# Side-chain variants of a minibinder against a Mucorales glutaredoxin domain-containing protein

The target was a glutaredoxin domain-containing protein from Mucorales.

Target sequence: MSVVTSGVKELVKKFIAENKVAVFSKTYCGFSIRAKDLLDDLNVDYKTIELNEHPEGGSIQDYLTEFTKQSTVPNIFINQQHIGGNSDLQAAHSSGKLAKLLKKD

Starting binder sequence: SMIRRLRARVIRLGIRVIRRMRERRRARRRARRELTPAELEADREYSAAVDLLEAVQSDPGIDLEAARRRFAALARRLDQ

A model of the two together, with the target as the first chain:
Amino acid sequence: MSVVTSGVKELVKKFIAENKVAVFSKTYCGFSIRAKDLLDDLNVDYKTIELNEHPEGGSIQDYLTEFTKQSTVPNIFINQQHIGGNSDLQAAHSSGKLAKLLKKD
Amino acid sequence: SMIRRLRARVIRLGIRVIRRMRERRRARRRARRELTPAELEADREYSAAVDLLEAVQSDPGIDLEAARRRFAALARRLDQ
């Protein structure tokens, strides 16, 4: 378990606040890859933090676990709302909820 | 162990290859036109590459050298 500093909390909150679609992922994770592919197919602008390549990736993941109760990647936020993982994103797409979320400013 | 080190090397190679393939996938899909047969084949190769990366991580019986050779072959095609 990594130590979660105030710097890490602020980094995560800023990333979520500044990016309409924010994805925390790992480069080797198939579910992370599939989530990004869906967003690509929909021509959605999103930003990622690749936790396995980030110097504070472990602390970021620990904070996200505390913040969202989700310990897994991908961990996806849209309009500062926690969407969940790949299955949640795929379900939001198929139900039409994702299109509605992406239309909101 | 040597097997764990080889697996890690294959995973790192796979990640690099998939990143490059995804970049090209993004570009062709953003063009908003019908994909050519070659581009459709590239999409199928990309999907298979992601499956292979998952298999390298999850299947203890996988042929790691075969997986390495496959990722290397994909990398060479990307250089064309």
């Amino acid at each position: 378990m990594s130590v979660v500093t105030s710097g890490v909390k602020e980094l995560v909150k800023k990333f979520i606040a500044e990016n309409k679609v924010a994805v925390f992922s790992k480069t080797y994770c198939g579910f992370s890859i599939r989530a990004k592919d869906l967003l690509d197919d929909l021509n959605v602008d999103y930003k990622t933090i690749e936790l396995n390549e980030h110097p504070e990736g472990g602390s970021i993941q620990d904070y996200l676990t505390e913040f969202t109760k989700q310990s897994t990647v991908p961990n996806i936020f849209i309009n500062q709302q926690h969407i969940g993982g790949n299955s949640d994103l795929q379900a939001a797409h198929s139900s039409g909820k994702l299109a509605k979320l992406l239309k909101k400013d | 162990s040597m097997i764990r080190r080889l697996r890690a090397r294959v995973i790192r190679l796979g990640i690099r290859v998939i990143r490059r393939m995804r970049e090209r996938r993004r570009a062709r899909r953003r063009a908003r036109r019908e994909l050519t047969p070659a581009e459709l084949e590239a999409d199928r190769e990309y999907s298979a590459a992601v499956d292979l990366l998952e298999a390298v991580q999850s299947d203890p019986g996988i042929d790691l050298e075969a997986a390495r050779r496959r990722f290397a072959a994909l990398a060479r095609r990307l250089d064309q």

All structures and binding outcomes described here were computed rather than measured.

## 1. Arg25 to Tyr

Mutating Arg25 to Tyr in the binder's first helix decreased predicted affinity relative to the starting design. The arginine had formed salt bridges with target Asp37 and Asp41. Tyrosine still lay against Asp37 and hydrogen-bonded to Asp41, but binder Arg29 no longer packed against Asp41. A neutral hydroxyl was probably a poor substitute for a positive charge beside these carboxylates.

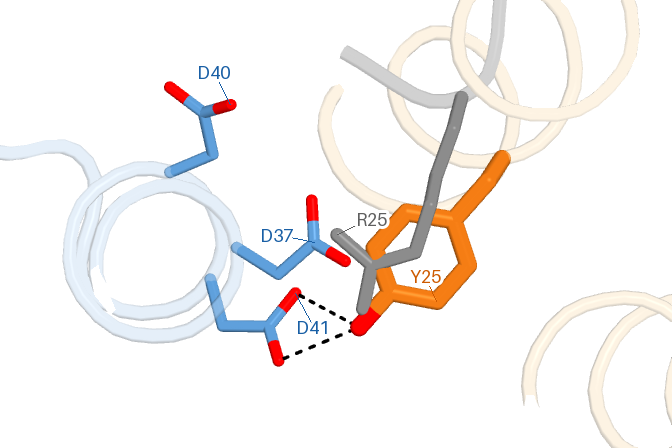
Arg25 to Tyr beside target Asp37, Asp40 and Asp41, with the old side chain gray, the new one orange and target residues blue. Throughout, dashed lines are the polar contacts of just the one model drawn; the text counts only contacts that most of the models share.

## 2. Ile18 to Val

The first-helix variant Ile18 to Val ranked about level with the starting design and was not kept. Either side chain only grazed target Ile33, which may explain why a methyl group could be spared. Elsewhere, binder Val50 gained contact with target Arg34, while binder Ile15 and Glu54 lost their packing against target Thr27 and Gly30, respectively.

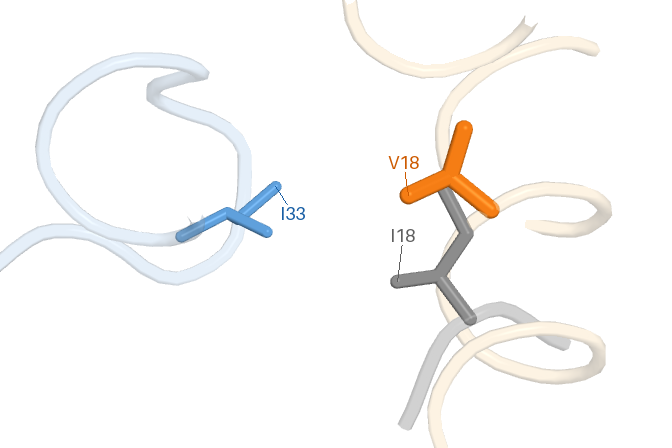
Ile18 to Val, shown with target Ile33.

## 3. Gln57 to Met

Computed binding was essentially unchanged by Gln57 to Met in the binder's second helix, so glutamine stayed. It had rested against target Tyr28 and hydrogen-bonded to that loop residue's backbone. Methionine preserved only the packing, and its more hydrophobic surface may have made up for the missing bond.

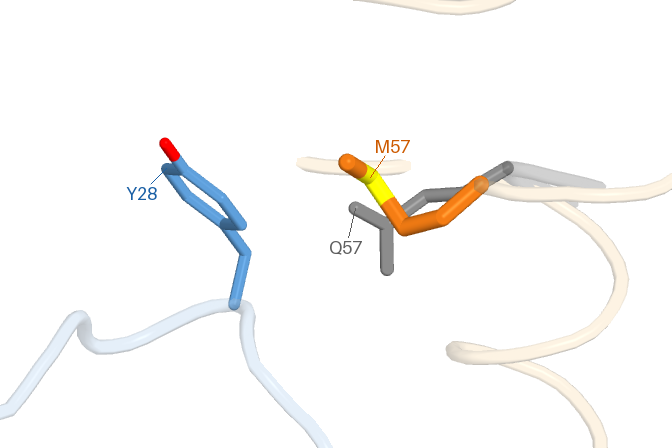
Gln57 to Met, shown with target Tyr28.

## 4. Arg22 to Asp

With Arg22 to Asp in the first helix, the binder ranked far worse. Arginine had packed against target Lys36 despite their like charges, and the variant could not be placed reliably on the target. Although aspartate might seem to complement the lysine, repulsion from nearby target Asp37 and Asp40 plausibly dominated, compounded by the loss of arginine's reach.

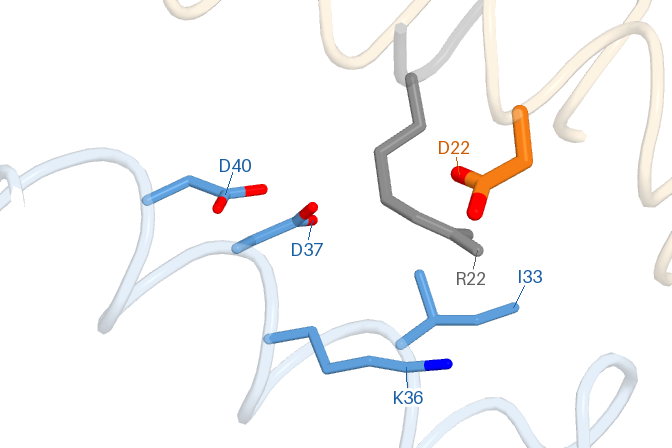
Arg22 to Asp, shown with target Ile33, Lys36, Asp37 and Asp40.

## 5. Ser58 to Gln

The second-helix variant Ser58 to Gln outperformed the starting design in silico and became the best design so far. Neither residue touched the target consistently. A hydrogen bond appeared elsewhere, between binder Arg30 and target Asn43, but contacts at the mutated position did not explain the gain.

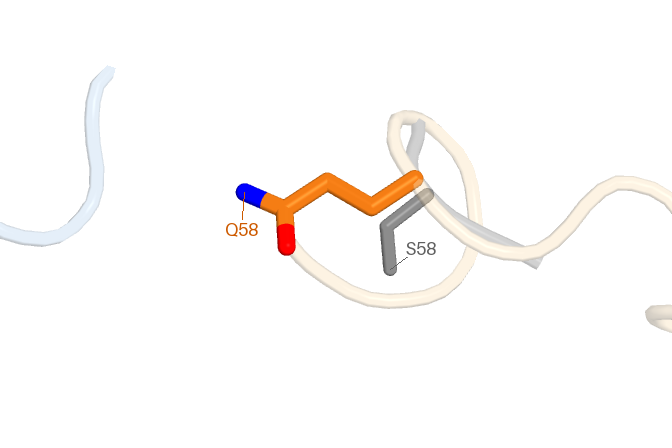
Ser58 to Gln, with no target residue near enough to be drawn.

## 6. Arg25 to Asn

Introducing Arg25 to Asn into the Gln58 design sent computed binding sharply down. No dependable model of the complex emerged. Asparagine, short and neutral, presumably could not replace arginine's salt bridges to target Asp37 and Asp41. Together with the tyrosine variant, this suggested a need for both length and positive charge.

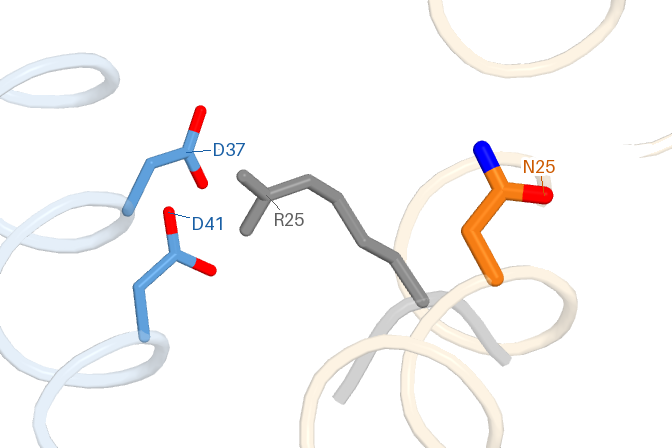
Arg25 to Asn, shown with target Asp37 and Asp41.

## 7. Leu53 to Phe

Predicted affinity held roughly steady with Leu53 to Phe in the second helix, and leucine was retained. The ring kept leucine's contact with target Tyr28 and also reached target Ile33, but binder Gln57 stopped packing against Tyr28. Binder Arg30 exchanged its hydrogen bond to target Asn43 for a salt bridge with target Asp45. These gains and losses may have cancelled.

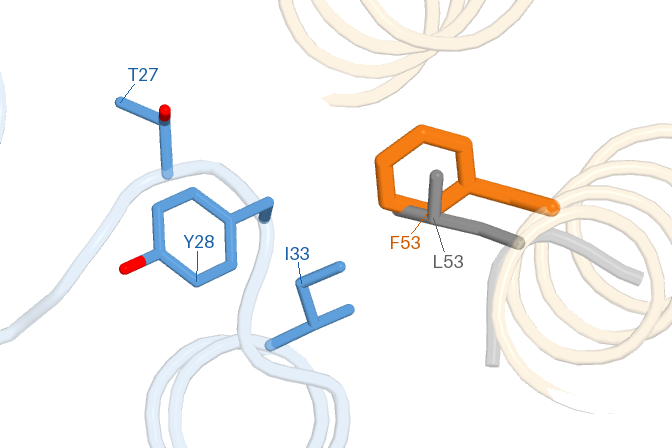
Leu53 to Phe, shown with target Thr27, Tyr28 and Ile33.

## 8. Val50 to Trp

The second-helix variant Val50 to Trp underperformed in silico by a wide margin. Valine had sat against Ile33 on the target helix, whereas the tryptophan variant had no convincing docked arrangement. The bulky indole probably could not fit where the helices approached each other.

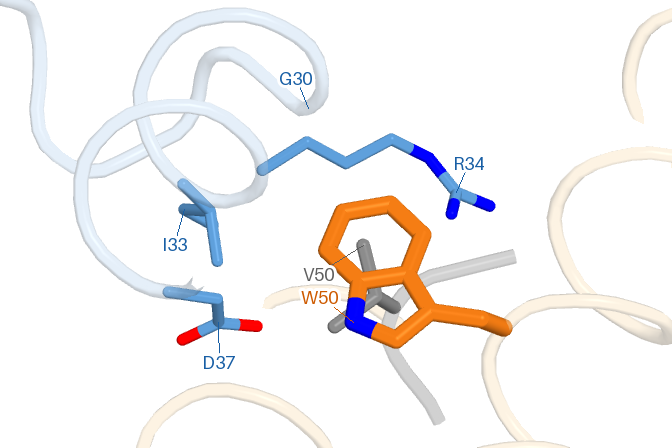
Val50 to Trp, shown with target Gly30, Ile33, Arg34 and Asp37.

## 9. Arg22 to Phe

Changing binder Arg22 to Phe greatly decreased predicted affinity. In the best design so far, this arginine lay along target Lys36, formed salt bridges with target Asp37 and Asp40, and hydrogen-bonded to target Tyr46. Phenylalanine kept only the Lys36 contact, suggesting that the charged guanidinium group mattered more than bulk.

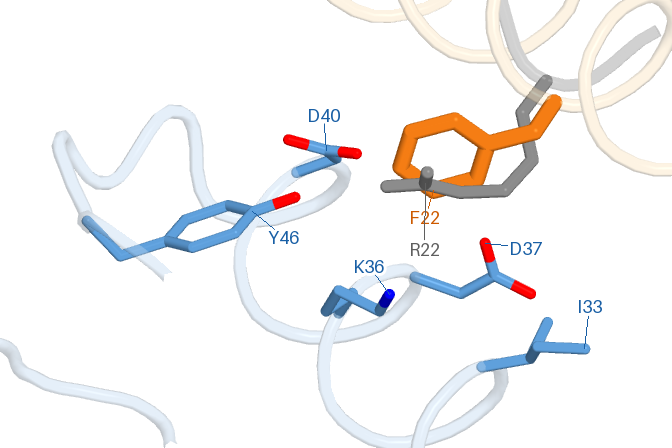
Arg22 to Phe, shown with target Ile33, Lys36, Asp37, Asp40 and Tyr46.

## 10. Arg19 to Ile

Computed binding went down with Arg19 to Ile in the first helix. Arginine had paired with target Glu53, while the shorter, nonpolar isoleucine found no lasting partner. Losing that salt bridge was a likely cause, although the bond from binder Arg30 to target Asn43 also disappeared.

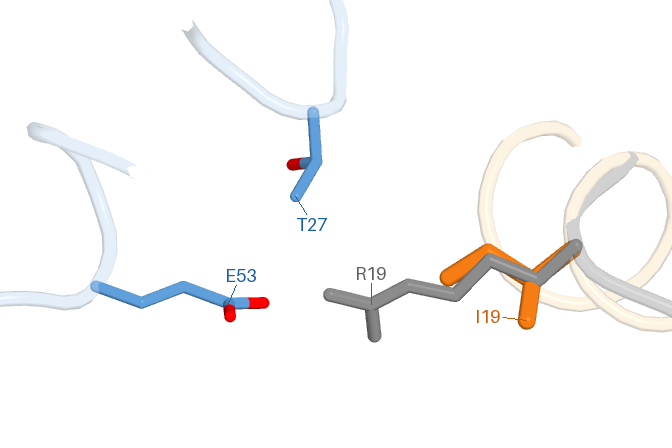
Arg19 to Ile, shown with target Thr27 and Glu53.

## 11. Ile18 to Leu

The binder carrying Ile18 to Leu ranked worse than the best design so far. Leucine, like isoleucine, merely brushed target Ile33, so the contacts offered no explanation. Since valine had been tolerated earlier, a preference for branching near the backbone was possible.

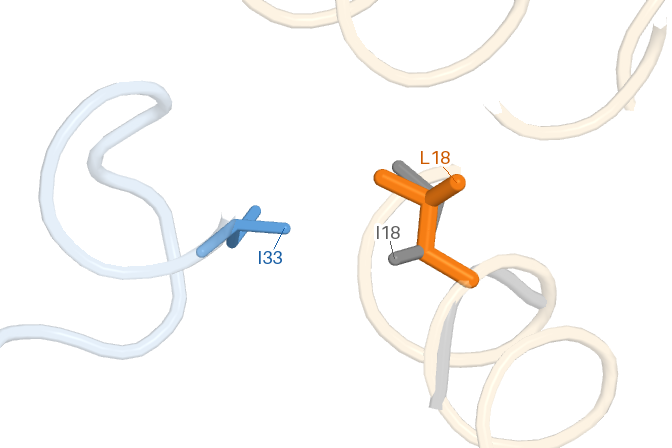
Ile18 to Leu, shown with target Ile33.

## 12. Ile15 to Lys

The first-helix mutation Ile15 to Lys brought a large decrease in predicted affinity. Isoleucine had covered target loop residues Thr27 and Tyr28, but lysine met only Tyr28. Binder Arg19 and Arg30 lost their respective links to target Glu53 and Asn43, and binder Glu54 traded packing against target Gly30 for a hydrogen bond to its backbone. A flexible, charged side chain was probably costly to bury against this loop.

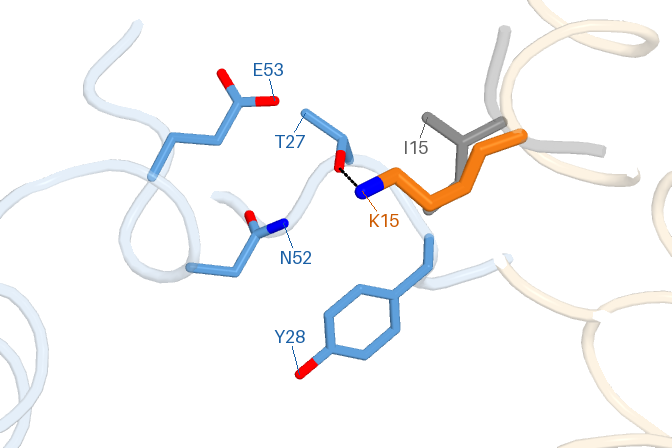
Ile15 to Lys, shown with target Thr27, Tyr28, Asn52 and Glu53.

## 13. Arg26 to Tyr

With Arg26 to Tyr in its first helix, the binder underperformed in silico. Tyrosine preserved the packing against target Asp40 but not the salt bridge, and binder Arg22 lost its hydrogen bond to target Tyr46. Again, contact without complementary charge appeared insufficient on this acidic surface.

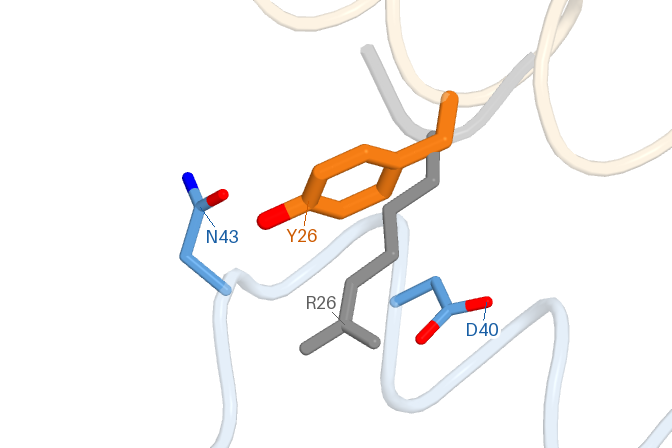
Arg26 to Tyr, shown with target Asp40 and Asn43.

## 14. Arg22 to Asn

Computed binding went down steeply on changing binder Arg22 to Asn. Arginine's interactions with target Lys36, Asp37, Asp40 and Tyr46 gave way to a glancing contact with Asp37. Binder Arg29, Arg30 and Glu54 also lost contacts, although Val50 gained packing against target Arg34 and Glu54 bonded to the backbone of target Gly30. Acidic, aromatic and neutral polar replacements all pointed to a need for a long, positive side chain.

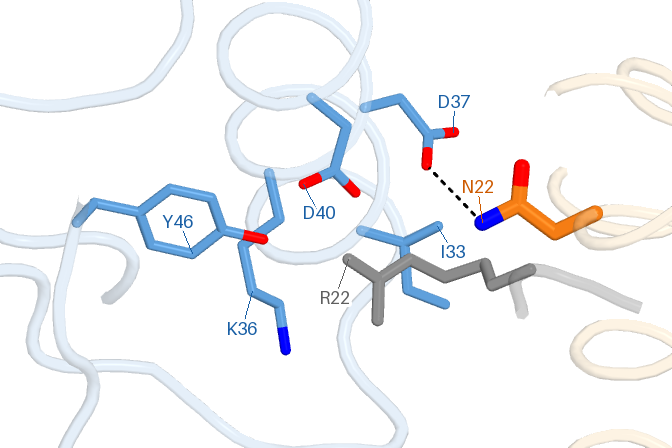
Arg22 to Asn, shown with target Ile33, Lys36, Asp37, Asp40 and Tyr46.

## 15. Glu54 to Ile

Mutating Glu54 to Ile in the second helix increased predicted affinity, and the mutation was carried forward with Gln58. Glutamate had touched target Gly30 and formed a salt bridge with target Arg34. Isoleucine gave up that bridge and packed against both Gly30 and target Phe31, while Arg34 gained hydrogen bonds with binder Ser47 and packing with binder Val50.

The nonpolar contact and the new partners for Arg34 apparently outweighed other losses. These were the links from binder Arg19 and Arg30 to target Glu53 and Asn43, and the packing of binder Arg26 against target Asp40.

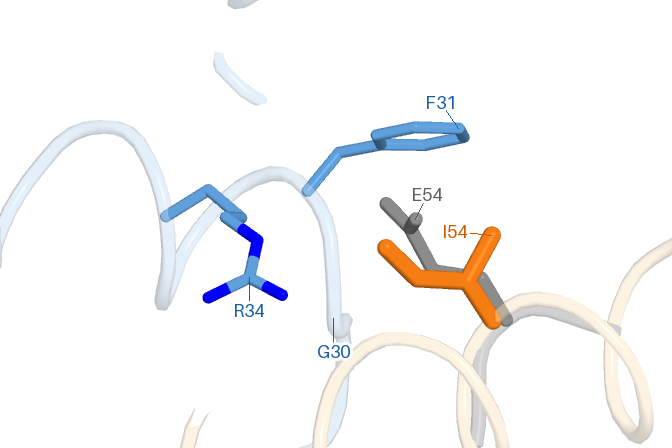
Glu54 to Ile beside target Gly30, Phe31 and Arg34, with the old binder superimposed on the new pose.

## 16. Gln57 to Asn

Adding Gln57 to Asn gave a binder that ranked better and became the best design so far. Glutamine had hydrogen-bonded to the backbones of target Tyr28 and Gly30, and asparagine kept only the Tyr28 bond. Binder Leu53 regained packing against Tyr28, while binder Gln58 lost contact with target Phe31. The shorter amide may have let the helix settle more favorably against the loop, though the contacts were inconclusive.

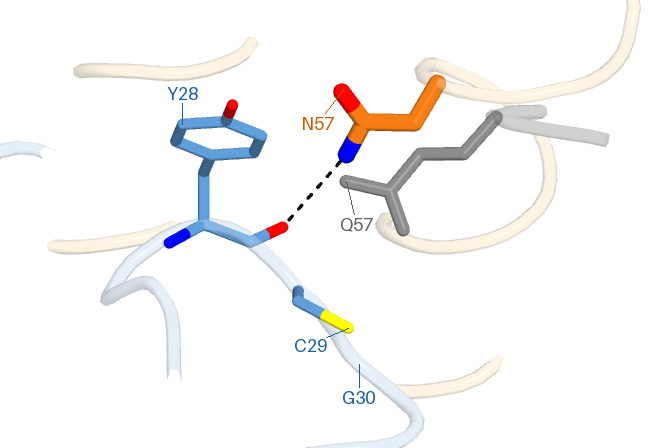
Gln57 to Asn, shown with target Tyr28, Cys29 and Gly30.

## 17. Ile15 to Thr

Computed binding went up with Ile15 to Thr, which joined the retained binder mutations. In the preceding design, isoleucine packed only against target Tyr28. Threonine met target Thr27 as well, and binder Ile11 came to rest against Tyr28. In contrast to lysine, a compact, uncharged side chain seemed to allow a close fit with this loop.

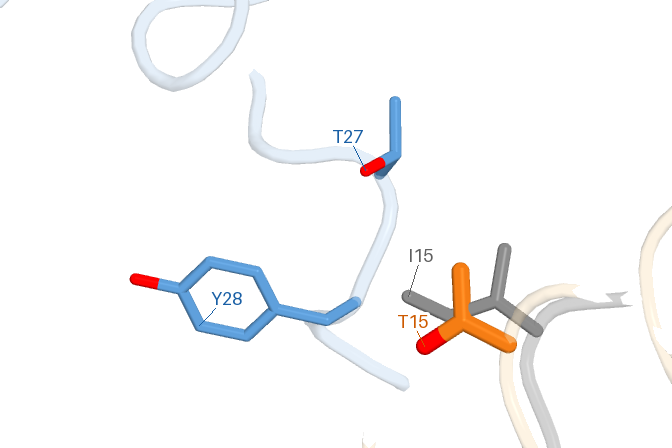
Ile15 to Thr, shown with target Thr27 and Tyr28.

## 18. Ile54 to Val

The binder variant Ile54 to Val ranked far worse than the best design so far. Isoleucine had packed against target Gly30 and Phe31, whereas valine only skimmed target Tyr28 and Gly30. Binder Ser47 lost its hydrogen bonds to target Arg34, and binder Val50 lost contact with Gly30. Binder Arg19 recovered its salt bridge with target Glu53, but binder Arg22 approached the like charge of target Lys36. Valine, shorter than both glutamate and isoleucine, probably lacked the reach to anchor this region.

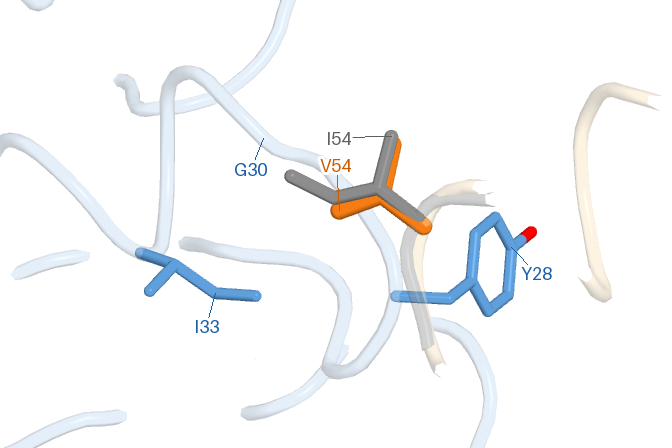
Ile54 to Val beside target Tyr28, Gly30 and Ile33, with the old binder superimposed on the new pose.

## What the target favored

The best design overall was variant 17, which combined Ser58 to Gln, Glu54 to Ile, Gln57 to Asn and Ile15 to Thr. It ranked far better than the starting design, and its interface was predicted with confidence.

Final binder sequence: SMIRRLRARVIRLGTRVIRRMRERRRARRRARRELTPAELEADREYSAAVDLLIAVNQDPGIDLEAARRRFAALARRLDQ

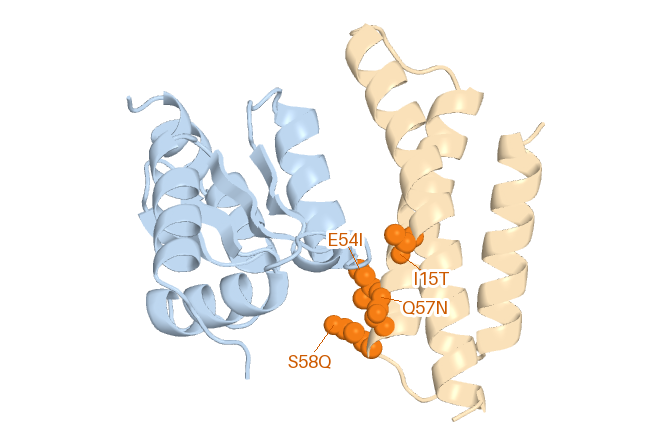
The final complex, with the target pale blue, the binder pale orange and side chains that differ from the start as orange spheres.

The predictions favored long, positive side chains opposite target Asp37, Asp40 and Asp41. Binder Arg22, Arg25, Arg26 and Arg29 supplied them, and every replacement tried at the first three ranked worse. Binder Tyr46 also hydrogen-bonded to Asp37, while binder Ser47 and Asp51 held target Arg34, though these positions, like Arg29, were never varied.

Around target Thr27, Tyr28, Gly30, Phe31 and Ile33, the predictions favored uncharged side chains of well-matched size. On the binder, this meant a compact threonine at 15, a small valine at 50, an isoleucine reaching Phe31 at 54 and a short amide bonding to the loop backbone at 57. Binder Ile11 and Leu53 packed against Tyr28, and Gln58 touched Phe31 in the final model.

The models argued against removing the binder's positive charge at 22, 25 or 26, and against isoleucine at 19 or leucine at 18. They also strongly disfavored lysine at 15, tryptophan at 50 and shortening Ile54 to Val.